Q: The target is a Cro/C1-type helix-turn-helix domain protein from an unclassified Caudoviricetes virus, possibly just one domain of it: MKSNKMNIPVSINVCCAKHGKSKKEFAEFLGIKSQTLSNWLGGRTKPNIFQLEMMAAFFEMTIDEFIKIGA

The starting binder is a nanobody: QVQLQESGGGSVQAGGSLKLSCAASGRTISEFILGWFRQAPGQDREFVATIRPDGKTYYADSVKGRFTISRDNAKNTGYLQMNSLKPEDTAVYYCAAMEQDDDEDGYGESYWGQGTQVTVSS

The predicted pose of the binder on its target:
Amino acid sequence: MKSNKMNIPVSINVCCAKHGKSKKEFAEFLGIKSQTLSNWLGGRTKPNIFQLEMMAAFFEMTIDEFIKIGA
Amino acid sequence: QVQLQESGGGSVQAGGSLKLSCAASGRTISEFILGWFRQAPGQDREFVATIRPDGKTYYADSVKGRFTISRDNAKNTGYLQMNSLKPEDTAVYYCAAMEQDDDEDGYGESYWGQGTQVTVSS
């Protein structure tokens, strides 16, 4: 069974909770507006690879580790 | 279409300095977020530094205090000044750029350079 399907909204929510980070702190680090984050979490838009690298950096993990959290 | 070309890589002894450049062409990148990432052999790519259009910067803990990201919008070029280099800094360094927020879609396309090798000998 393939288990490498990404779910970026889940990765964001889980990592923010695990690391005690607010969505505001997360958005400020990435340099995005709250609307952008809301759109990602709601599945309306998707982050690009640059943004995924920044997310992983914020949580001090690799992009592969970050993606797997929501898988 | 934005094309990014890194330069300034090379070999230095530990404790030395290098300055990397990231020249952009195709479009002006003054309103883009610029970033530097690096990848050592056998490792995942890791974040190094980023600079936003308003000048705010962020650094990985491993380079904080030693590396400085900057940009020259008149030359359409970003820079990474690397001081007090360590063998652990040996990697291919990639420049990346992304348009800051679009109010309707909330993201822009990202662009990546081909990479420049930095080798630090003990």
């Amino acid at each position: 069974m393939k288990s490498n399907k990404m779910n970026i909204p889940v990765s964001i929510n889980v990592c923010c909770a695990k690391h005690g980070k607010s969505k505001k702190e997360f958005a400020e680090f990435l340099g995005i507006k709250s609307q952008t984050l809301s759109n990602w979490l709601g599945g309306r838009t998707k982050p690009n690879i640059f943004q995924l690298e920044m997310m992983a950096a914020f949580f001090e993990m690799t992009i592969d580790e970050f993606i797997k959290i929501g898988a | 279409q934005v094309q990014l070309q890194e330069s300034g890589g090379g070999s230095v002894q530990a404790g030395g300095s290098l300055k990397l450049s990231c020249a952009a062409s195709g479009r002006t990148i003054s309103e883009f977020i610029l970033g530097w990432f690096r990848q050592a052999p056998g490792q995942d790519r890791e974040f190094v530094a980023t600079i936003r259009p308003d000048g705010k910067t962020y650094y990985a803990d491993s380079v904080k205090g030693r590396f400085t990201i900057s940009r020259d919008n008149a030359k359409n070029t970003g820079y990474l000044q690397m001081n007090s280099l360590k063998p652990e800094d040996t990697a291919v360094y990639y420049c990346a750029a992304m348009e800051q927020d679009d109010d309707e879609d909330g993201y822009g396309e990202s662009y990546w350079g081909q990479g420049t090798q930095v080798t630090v000998s003990s």

How does it sit?

A: Every structure and outcome here is a computed prediction, with no assay behind it. Numbering runs sequentially along each chain, not by an antibody scheme. The binder's I33, F37, A96, M98 and W112 surround the target's F50. Its framework also covers the target's M54 and A57, with a salt bridge from binder R45 to target E53. CDR2 lies by the target's E28 and F29, and CDR3 reaches the target's T36, T45 and N48.

Q: Consider Y58V in CDR2, where the tyrosine rests against the target's F29. Does it raise, lower or preserve predicted binding?

A: It lowers it, so the parent sequence, the best design up to this point, stays. The variant cannot be placed reliably. Valine is probably too short to replace a ring lying against another ring.

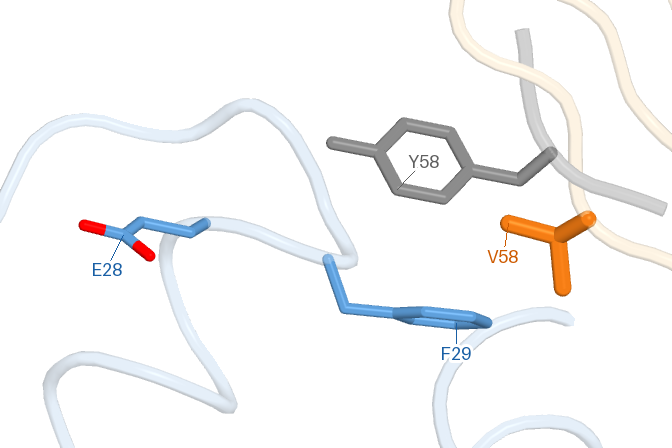
Y58V beside the target's E28 and F29, with the old side chain gray, the new one orange and target residues blue. Only one of the repeated predictions is pictured each time, with dashes for its possible hydrogen bonds; only those that persist from model to model count as bonds in the text.

Q: The next trial pairs Y58L with E109Q in CDR3, where the glutamate grazes the target's N48. Would they tighten or loosen the grip?

A: Loosen it, by prediction, and no dependable pose emerges. Losing the ring against the target's F29 may matter again, though E109Q could contribute.

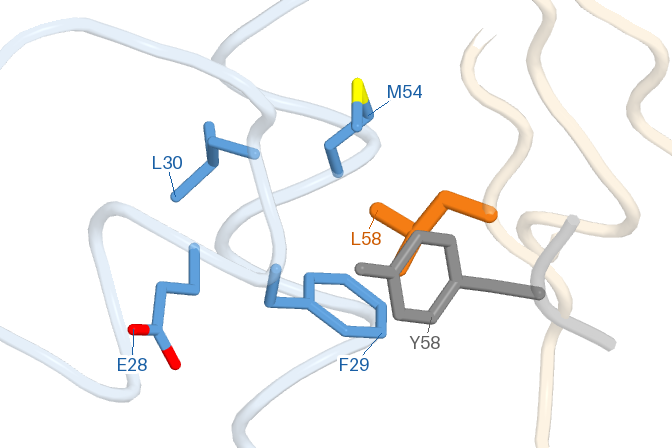
Y58L with the target's E28, F29, L30 and M54.

Q: S110 in CDR3 lies against the target's N48. Would S110D be a gain or a loss?

A: A large predicted gain, and it joins the parent sequence. The aspartate touches the target's N48 and F50 and hydrogen-bonds to the backbone of I49 and F50. Binder R52 also settles against target F29. The target's I49 and F50 begin a helix, where exposed backbone NH groups welcome a negative charge, so the aspartate probably caps that helix.

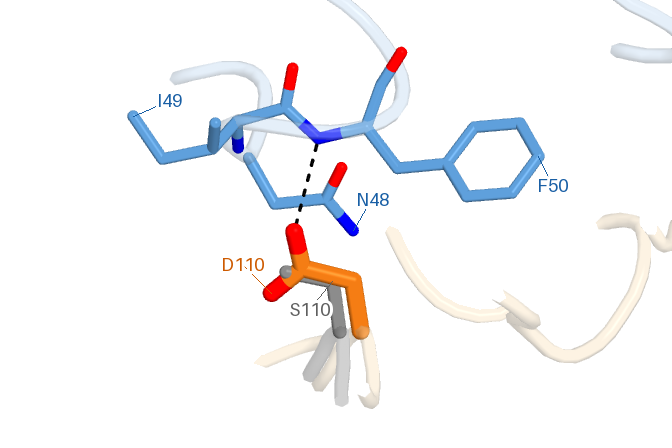
S110D with the target's N48, I49 and F50.

Q: I33 in CDR1 touches the target's F50. R52 in CDR2 lies against the target's F29 and hydrogen-bonds to the backbone of E28 and F29. Do I33T and R52Q strengthen binding?

A: No, predicted binding gets much weaker. The threonine still touches target F50, and binder Q100 gains a bond to the backbone of target G31. The new glutamine keeps both backbone bonds but loses the packing against F29. Arginine's length or charge may matter, but this trial cannot separate the changes.

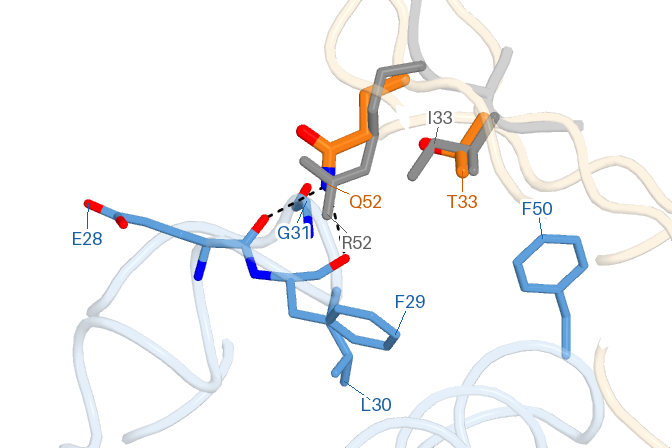
R52Q and I33T with the target's E28, F29, G31 and F50.

Q: Now I33T, beside the target's F50, comes with G108L in CDR3, where the glycine only brushes the target's N48. Would that hurt how the binder sticks?

A: No, it is predicted to help, and both changes are kept. T33 holds the F50 contact, L108's backbone bonds to target N48, and binder Y107 now touches N48 too. Replacing glycine may steady the loop, though neither change is isolated. R52Q now looks the likelier cause of the previous loss.

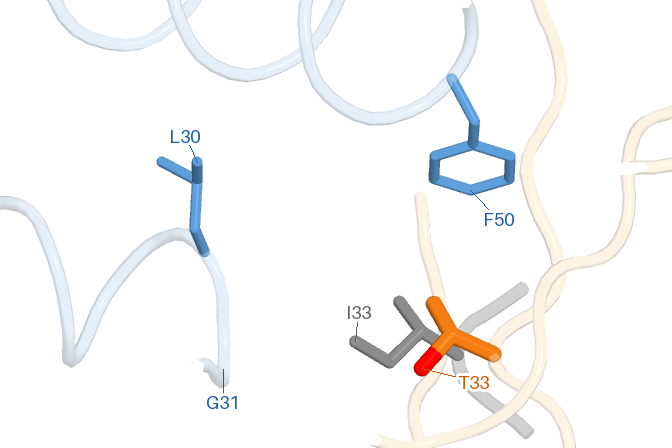
I33T with the target's L30, G31 and F50.

Q: Consider L108T, at the residue whose backbone bonds to the target's N48. Does it raise, lower or preserve binding?

A: It preserves predicted binding, and leucine stays. Threonine makes the same backbone bond, which presumably needs no particular help from leucine's side chain.

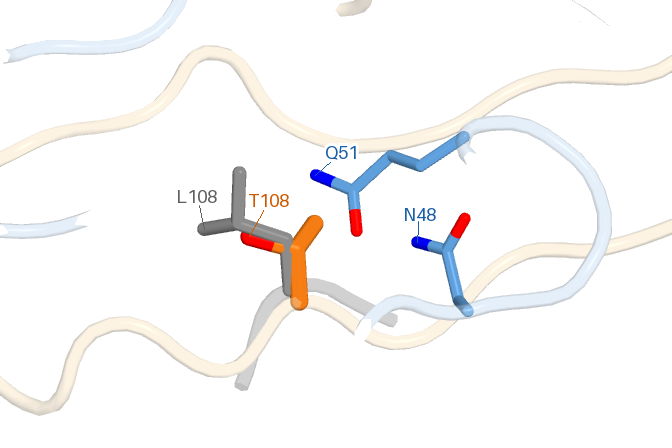
L108T with the target's N48 and Q51.

Q: D103 in CDR3 skims the target's K33, and D110 bonds to the backbone of the target's I49 and F50. Would D103L with D110W tighten or loosen the grip?

A: Loosen it sharply, in the prediction, leaving no trustworthy pose. Tryptophan is bulky and cannot accept those hydrogen bonds, making it the likelier cause.

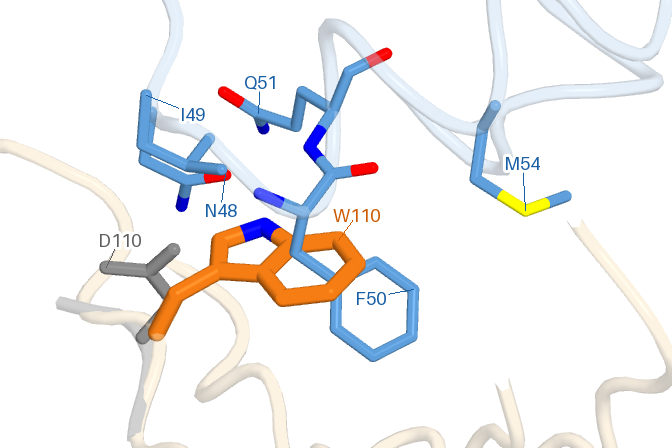
D110W, laid onto the parent's pose, with the target's N48, I49, F50 and Q51.

Q: In CDR3, M98 contacts the target's F50 and Q51, while D102 hardly meets the target's K33. Would M98L with D102W be a gain or a loss?

A: A predicted loss. Leucine keeps both contacts, tryptophan merely grazes target T36, and binder Y107 leaves target N48. A large ring with little to bury itself against may be the cost, but that is uncertain.

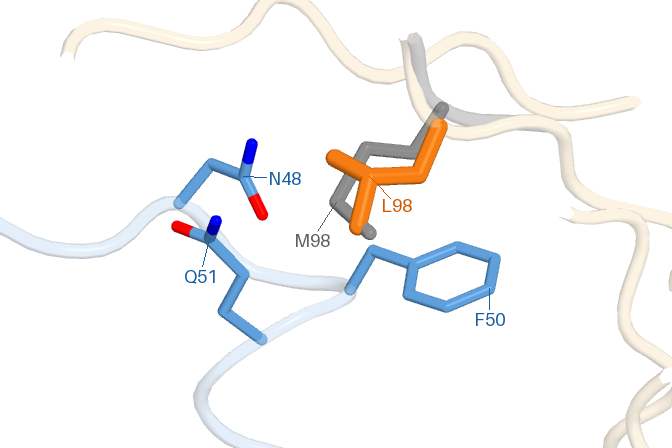
M98L with the target's N48, F50 and Q51.

Q: Does L108R, again at the backbone bond to the target's N48, strengthen binding?

A: No, predicted binding stays about the same, and the parent sequence stands. The bond persists, and binder D101 adds contact with target T36. With leucine, threonine and arginine all alike, the main chain seems to do the work here.

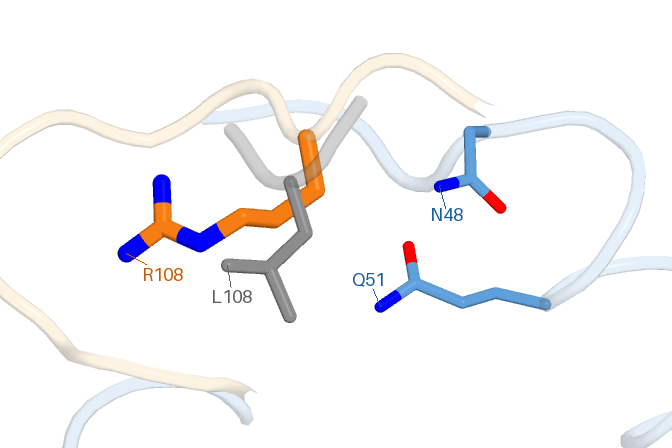
L108R with the target's N48 and Q51.

Q: The binder's T50, in CDR2, touches the target's F50 and M54. Would T50M hurt, together with D110L at the start of the target's helix?

A: Yes, the pair is predicted to hurt badly, and the binder's placement becomes uncertain. Leucine has roughly aspartate's shape but no oxygens to accept hydrogen bonds. Methionine might also crowd its site.

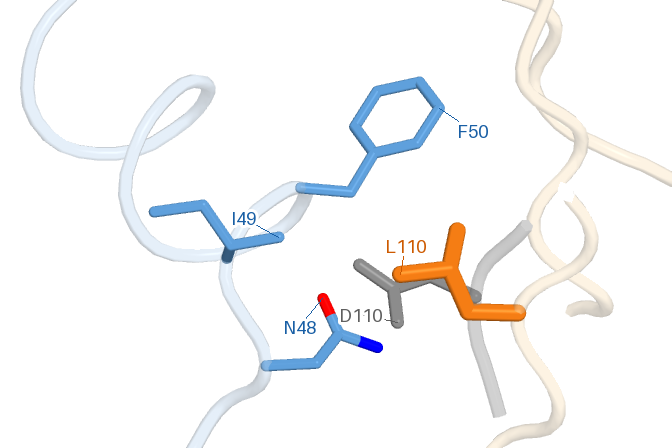
D110L with the target's N48, I49 and F50.

Q: D101 in CDR3 contacts the target's I32 and K33, bonding to K33's backbone and to T36. Consider D101A with D110F, beside the target's I49 and F50. Do they raise, lower or preserve binding?

A: They greatly lower predicted binding, with no reliable complex. Two sets of side-chain hydrogen bonds are removed at once, so D101's share is unknown.

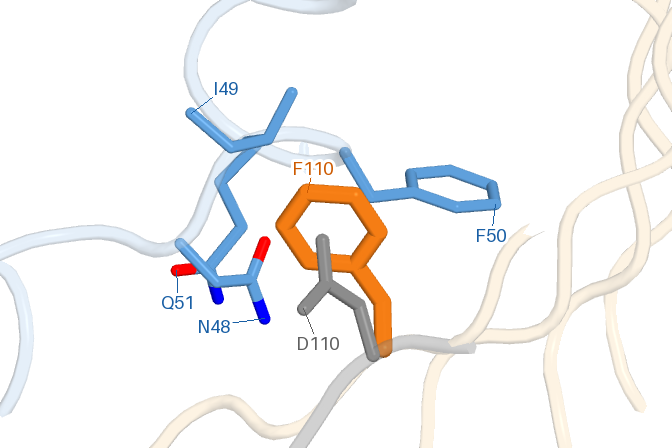
D110F, laid onto the parent's pose, with the target's N48, I49, F50 and Q51.

Q: The binder's G35, in CDR1, just reaches the target's F50, and E104 in CDR3 lies against the target's Q35. Would G35Q with E104I tighten or loosen the grip?

A: The predicted grip is far looser, and the pose is unresolved. Glycine may leave room for F50 that glutamine would fill, though isoleucine could also disturb CDR3.

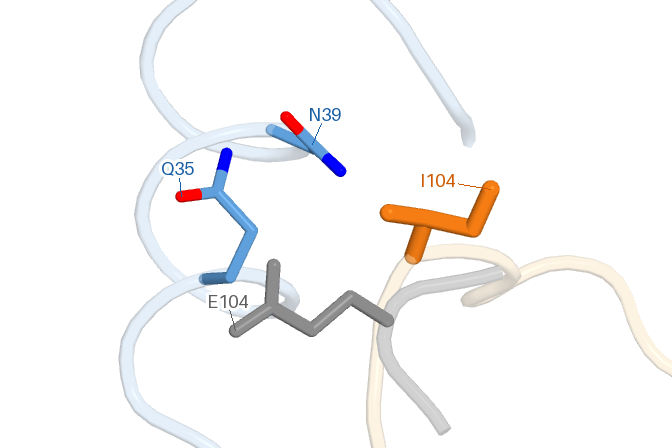
E104I, laid onto the parent's pose, with the target's Q35 and N39.

Q: Would Y58I, against the target's F29, be a gain or a loss alongside G106T in CDR3, where the glycine grazes the target's T45?

A: A heavy predicted loss, without a credible pose. Isoleucine lacks the ring, like valine and leucine, and threonine may restrict a bend that glycine allows.

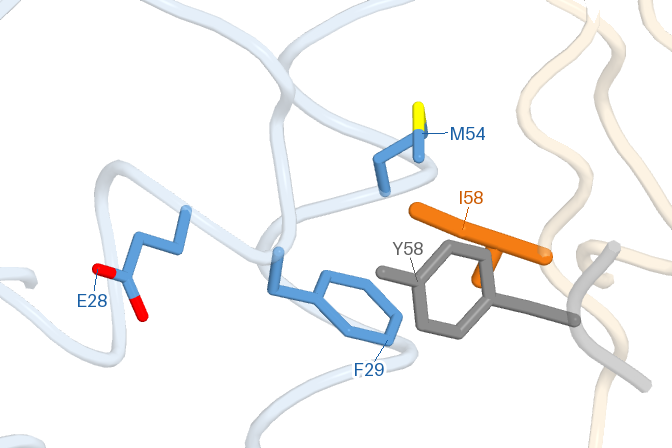
Y58I with the target's E28, F29 and M54.

Q: M98 meets the target's F50 and Q51, and D102 is at the edge of the target's K33. Do M98W and D102E strengthen binding?

A: No, predicted binding gets far weaker, and the binder shifts. Tryptophan touches target F50 and M54, while E102 makes a backbone bond to target K33. Binder F37, F47 and D61 gain contacts, but binder T33 loses target F50 and binder D44 loses target T62. The larger ring plausibly pushes the binder out of its seat.

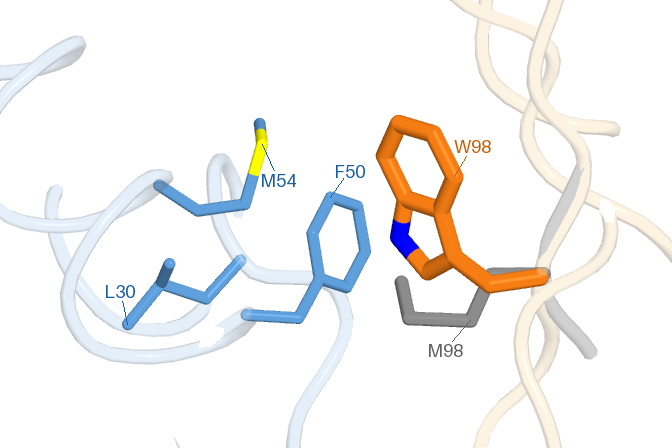
M98W, with the old binder laid onto the new pose, beside the target's L30, F50 and M54.

Q: Would E104L alone, at the contact with the target's Q35, hurt?

A: No real effect is predicted, and it is not kept. Leucine finds no lasting partner, and binder Y107 leaves target N48, so both contacts appear dispensable. That casts more suspicion on G35Q in the earlier pair, although leucine is not isoleucine.

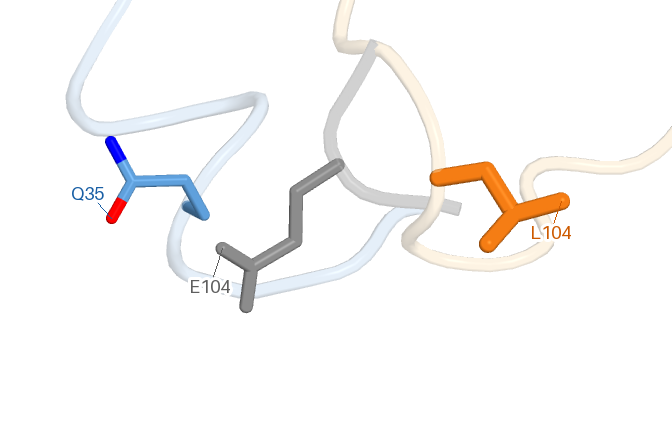
E104L with the target's Q35.

Q: Consider Y58F, by the target's F29, with D110F, by the target's I49 and F50. Do they raise, lower or preserve binding?

A: They lower predicted binding steeply, and no pose is convincing. Position 58 keeps its ring, which points toward the lost aspartate, but the tyrosine's hydroxyl is never tested alone.

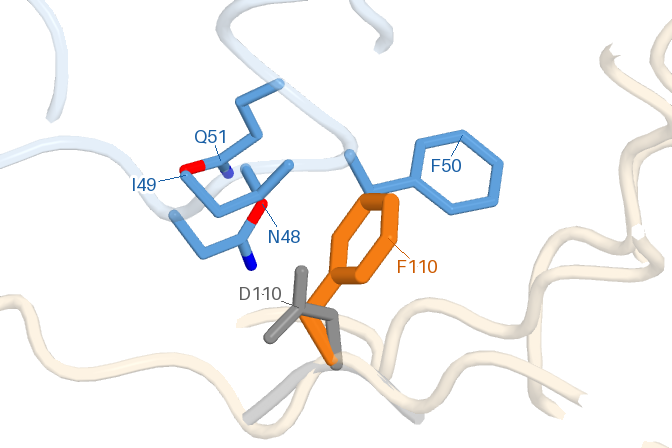
D110F, laid onto the parent's pose, with the target's N48, I49, F50 and Q51.

Q: In CDR3, M98 touches the target's F50 and Q51, and Y107 touches the target's N48. Would M98L with Y107V tighten or loosen the grip?

A: Tighten it, by prediction, and both enter the parent sequence. Leucine keeps methionine's contacts, while valine rests against target T45. A less flexible side chain at 98 or a smaller one at 107 may fit better, and the credit cannot be divided. D102W now seems the likelier trouble in the earlier M98L pair.

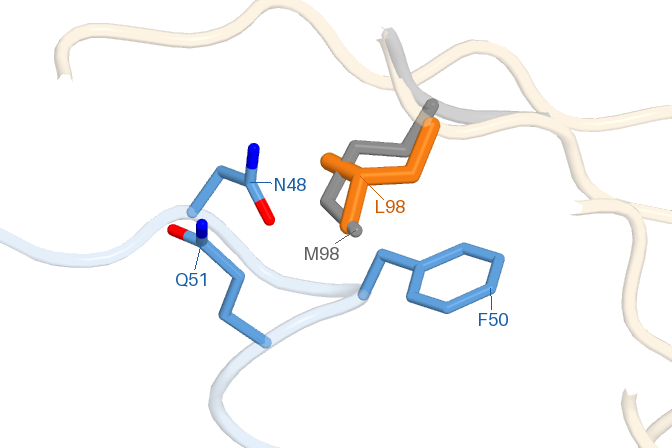
M98L with the target's N48, F50 and Q51.

Q: Would D110N, at the bonds to the backbone of the target's I49 and F50, be a gain or a loss?

A: A large predicted loss, and the pose becomes unreliable. Asparagine is nearly the same size but is neutral, with one oxygen swapped for an NH2. This lone change suggests that the carboxylate itself matters, which fits the poorer showing of serine and of every variant with a hydrophobic residue there.

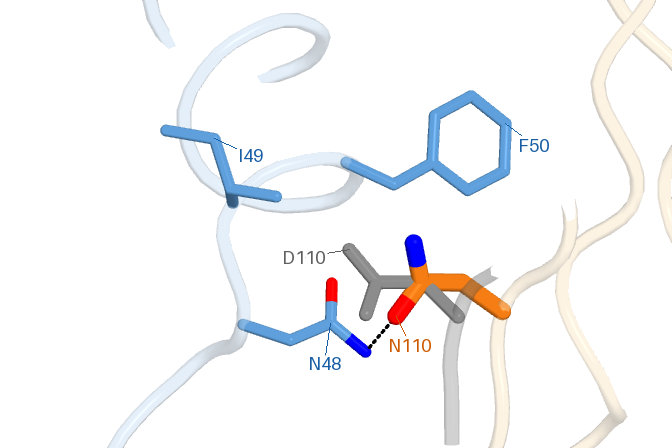
D110N with the target's N48, I49 and F50.

Q: D103 now rests against the target's K33. Does D103E strengthen binding?

A: No, predicted binding stays about the same, so aspartate remains. Glutamate makes no persistent contact, suggesting that this touch contributes little.

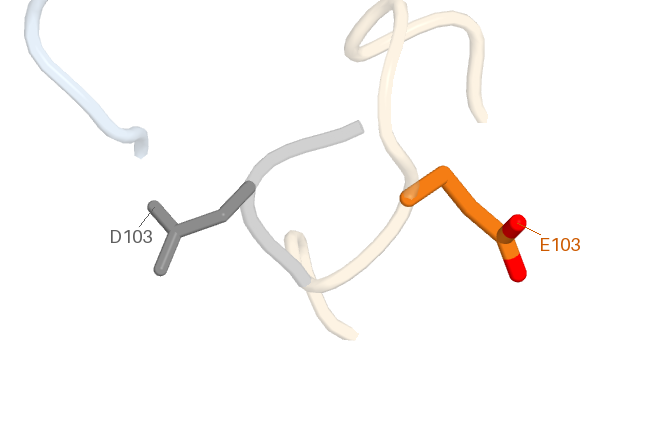
D103E, with the old binder laid onto the new pose and no target residue near enough to draw.

Q: Which design comes out best overall?

A: The one carrying I33T, M98L, Y107V, G108L and S110D: QVQLQESGGGSVQAGGSLKLSCAASGRTISEFTLGWFRQAPGQDREFVATIRPDGKTYYADSVKGRFTISRDNAKNTGYLQMNSLKPEDTAVYYCAALEQDDDEDGVLEDYWGQGTQVTVSS

It is predicted to bind far better than the starting design, with a confidently modelled interface.

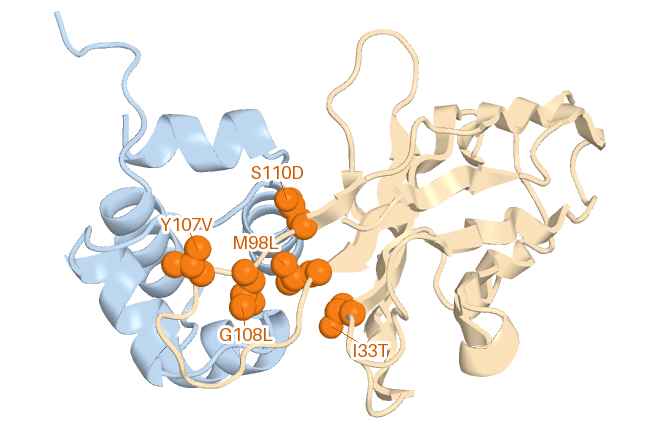
The final complex, with the target pale blue, the binder pale orange and side chains that differ from the start as orange spheres.

Q: What does this target want from a binder?

A: Above all, the predictions favor aspartate at binder position 110, accepting hydrogen bonds from the backbone of the target's I49 and F50. They favor a snug, mostly nonpolar surround for target F50, supplied by binder T33, F37, T50, A96, L98 and W112. At the target's F29 they favor the binder's Y58 and, less certainly, R52.

The binder's R45 salt bridge to target E53, its F47 against target M54 and A57, and its D101 bonds to target K33 and T36 also carry the modelled interface, though none is tested alone. Binder position 108 accepts varied side chains while its backbone holds target N48, and 103 and 104 tolerate the single changes tried.

The predictions argue against neutral or hydrophobic residues at binder position 110 and aliphatic ones at 58. On the weaker evidence of paired changes, they also discourage tryptophan at 98 or 102 and replacing the binder's glycines at 35 and 106.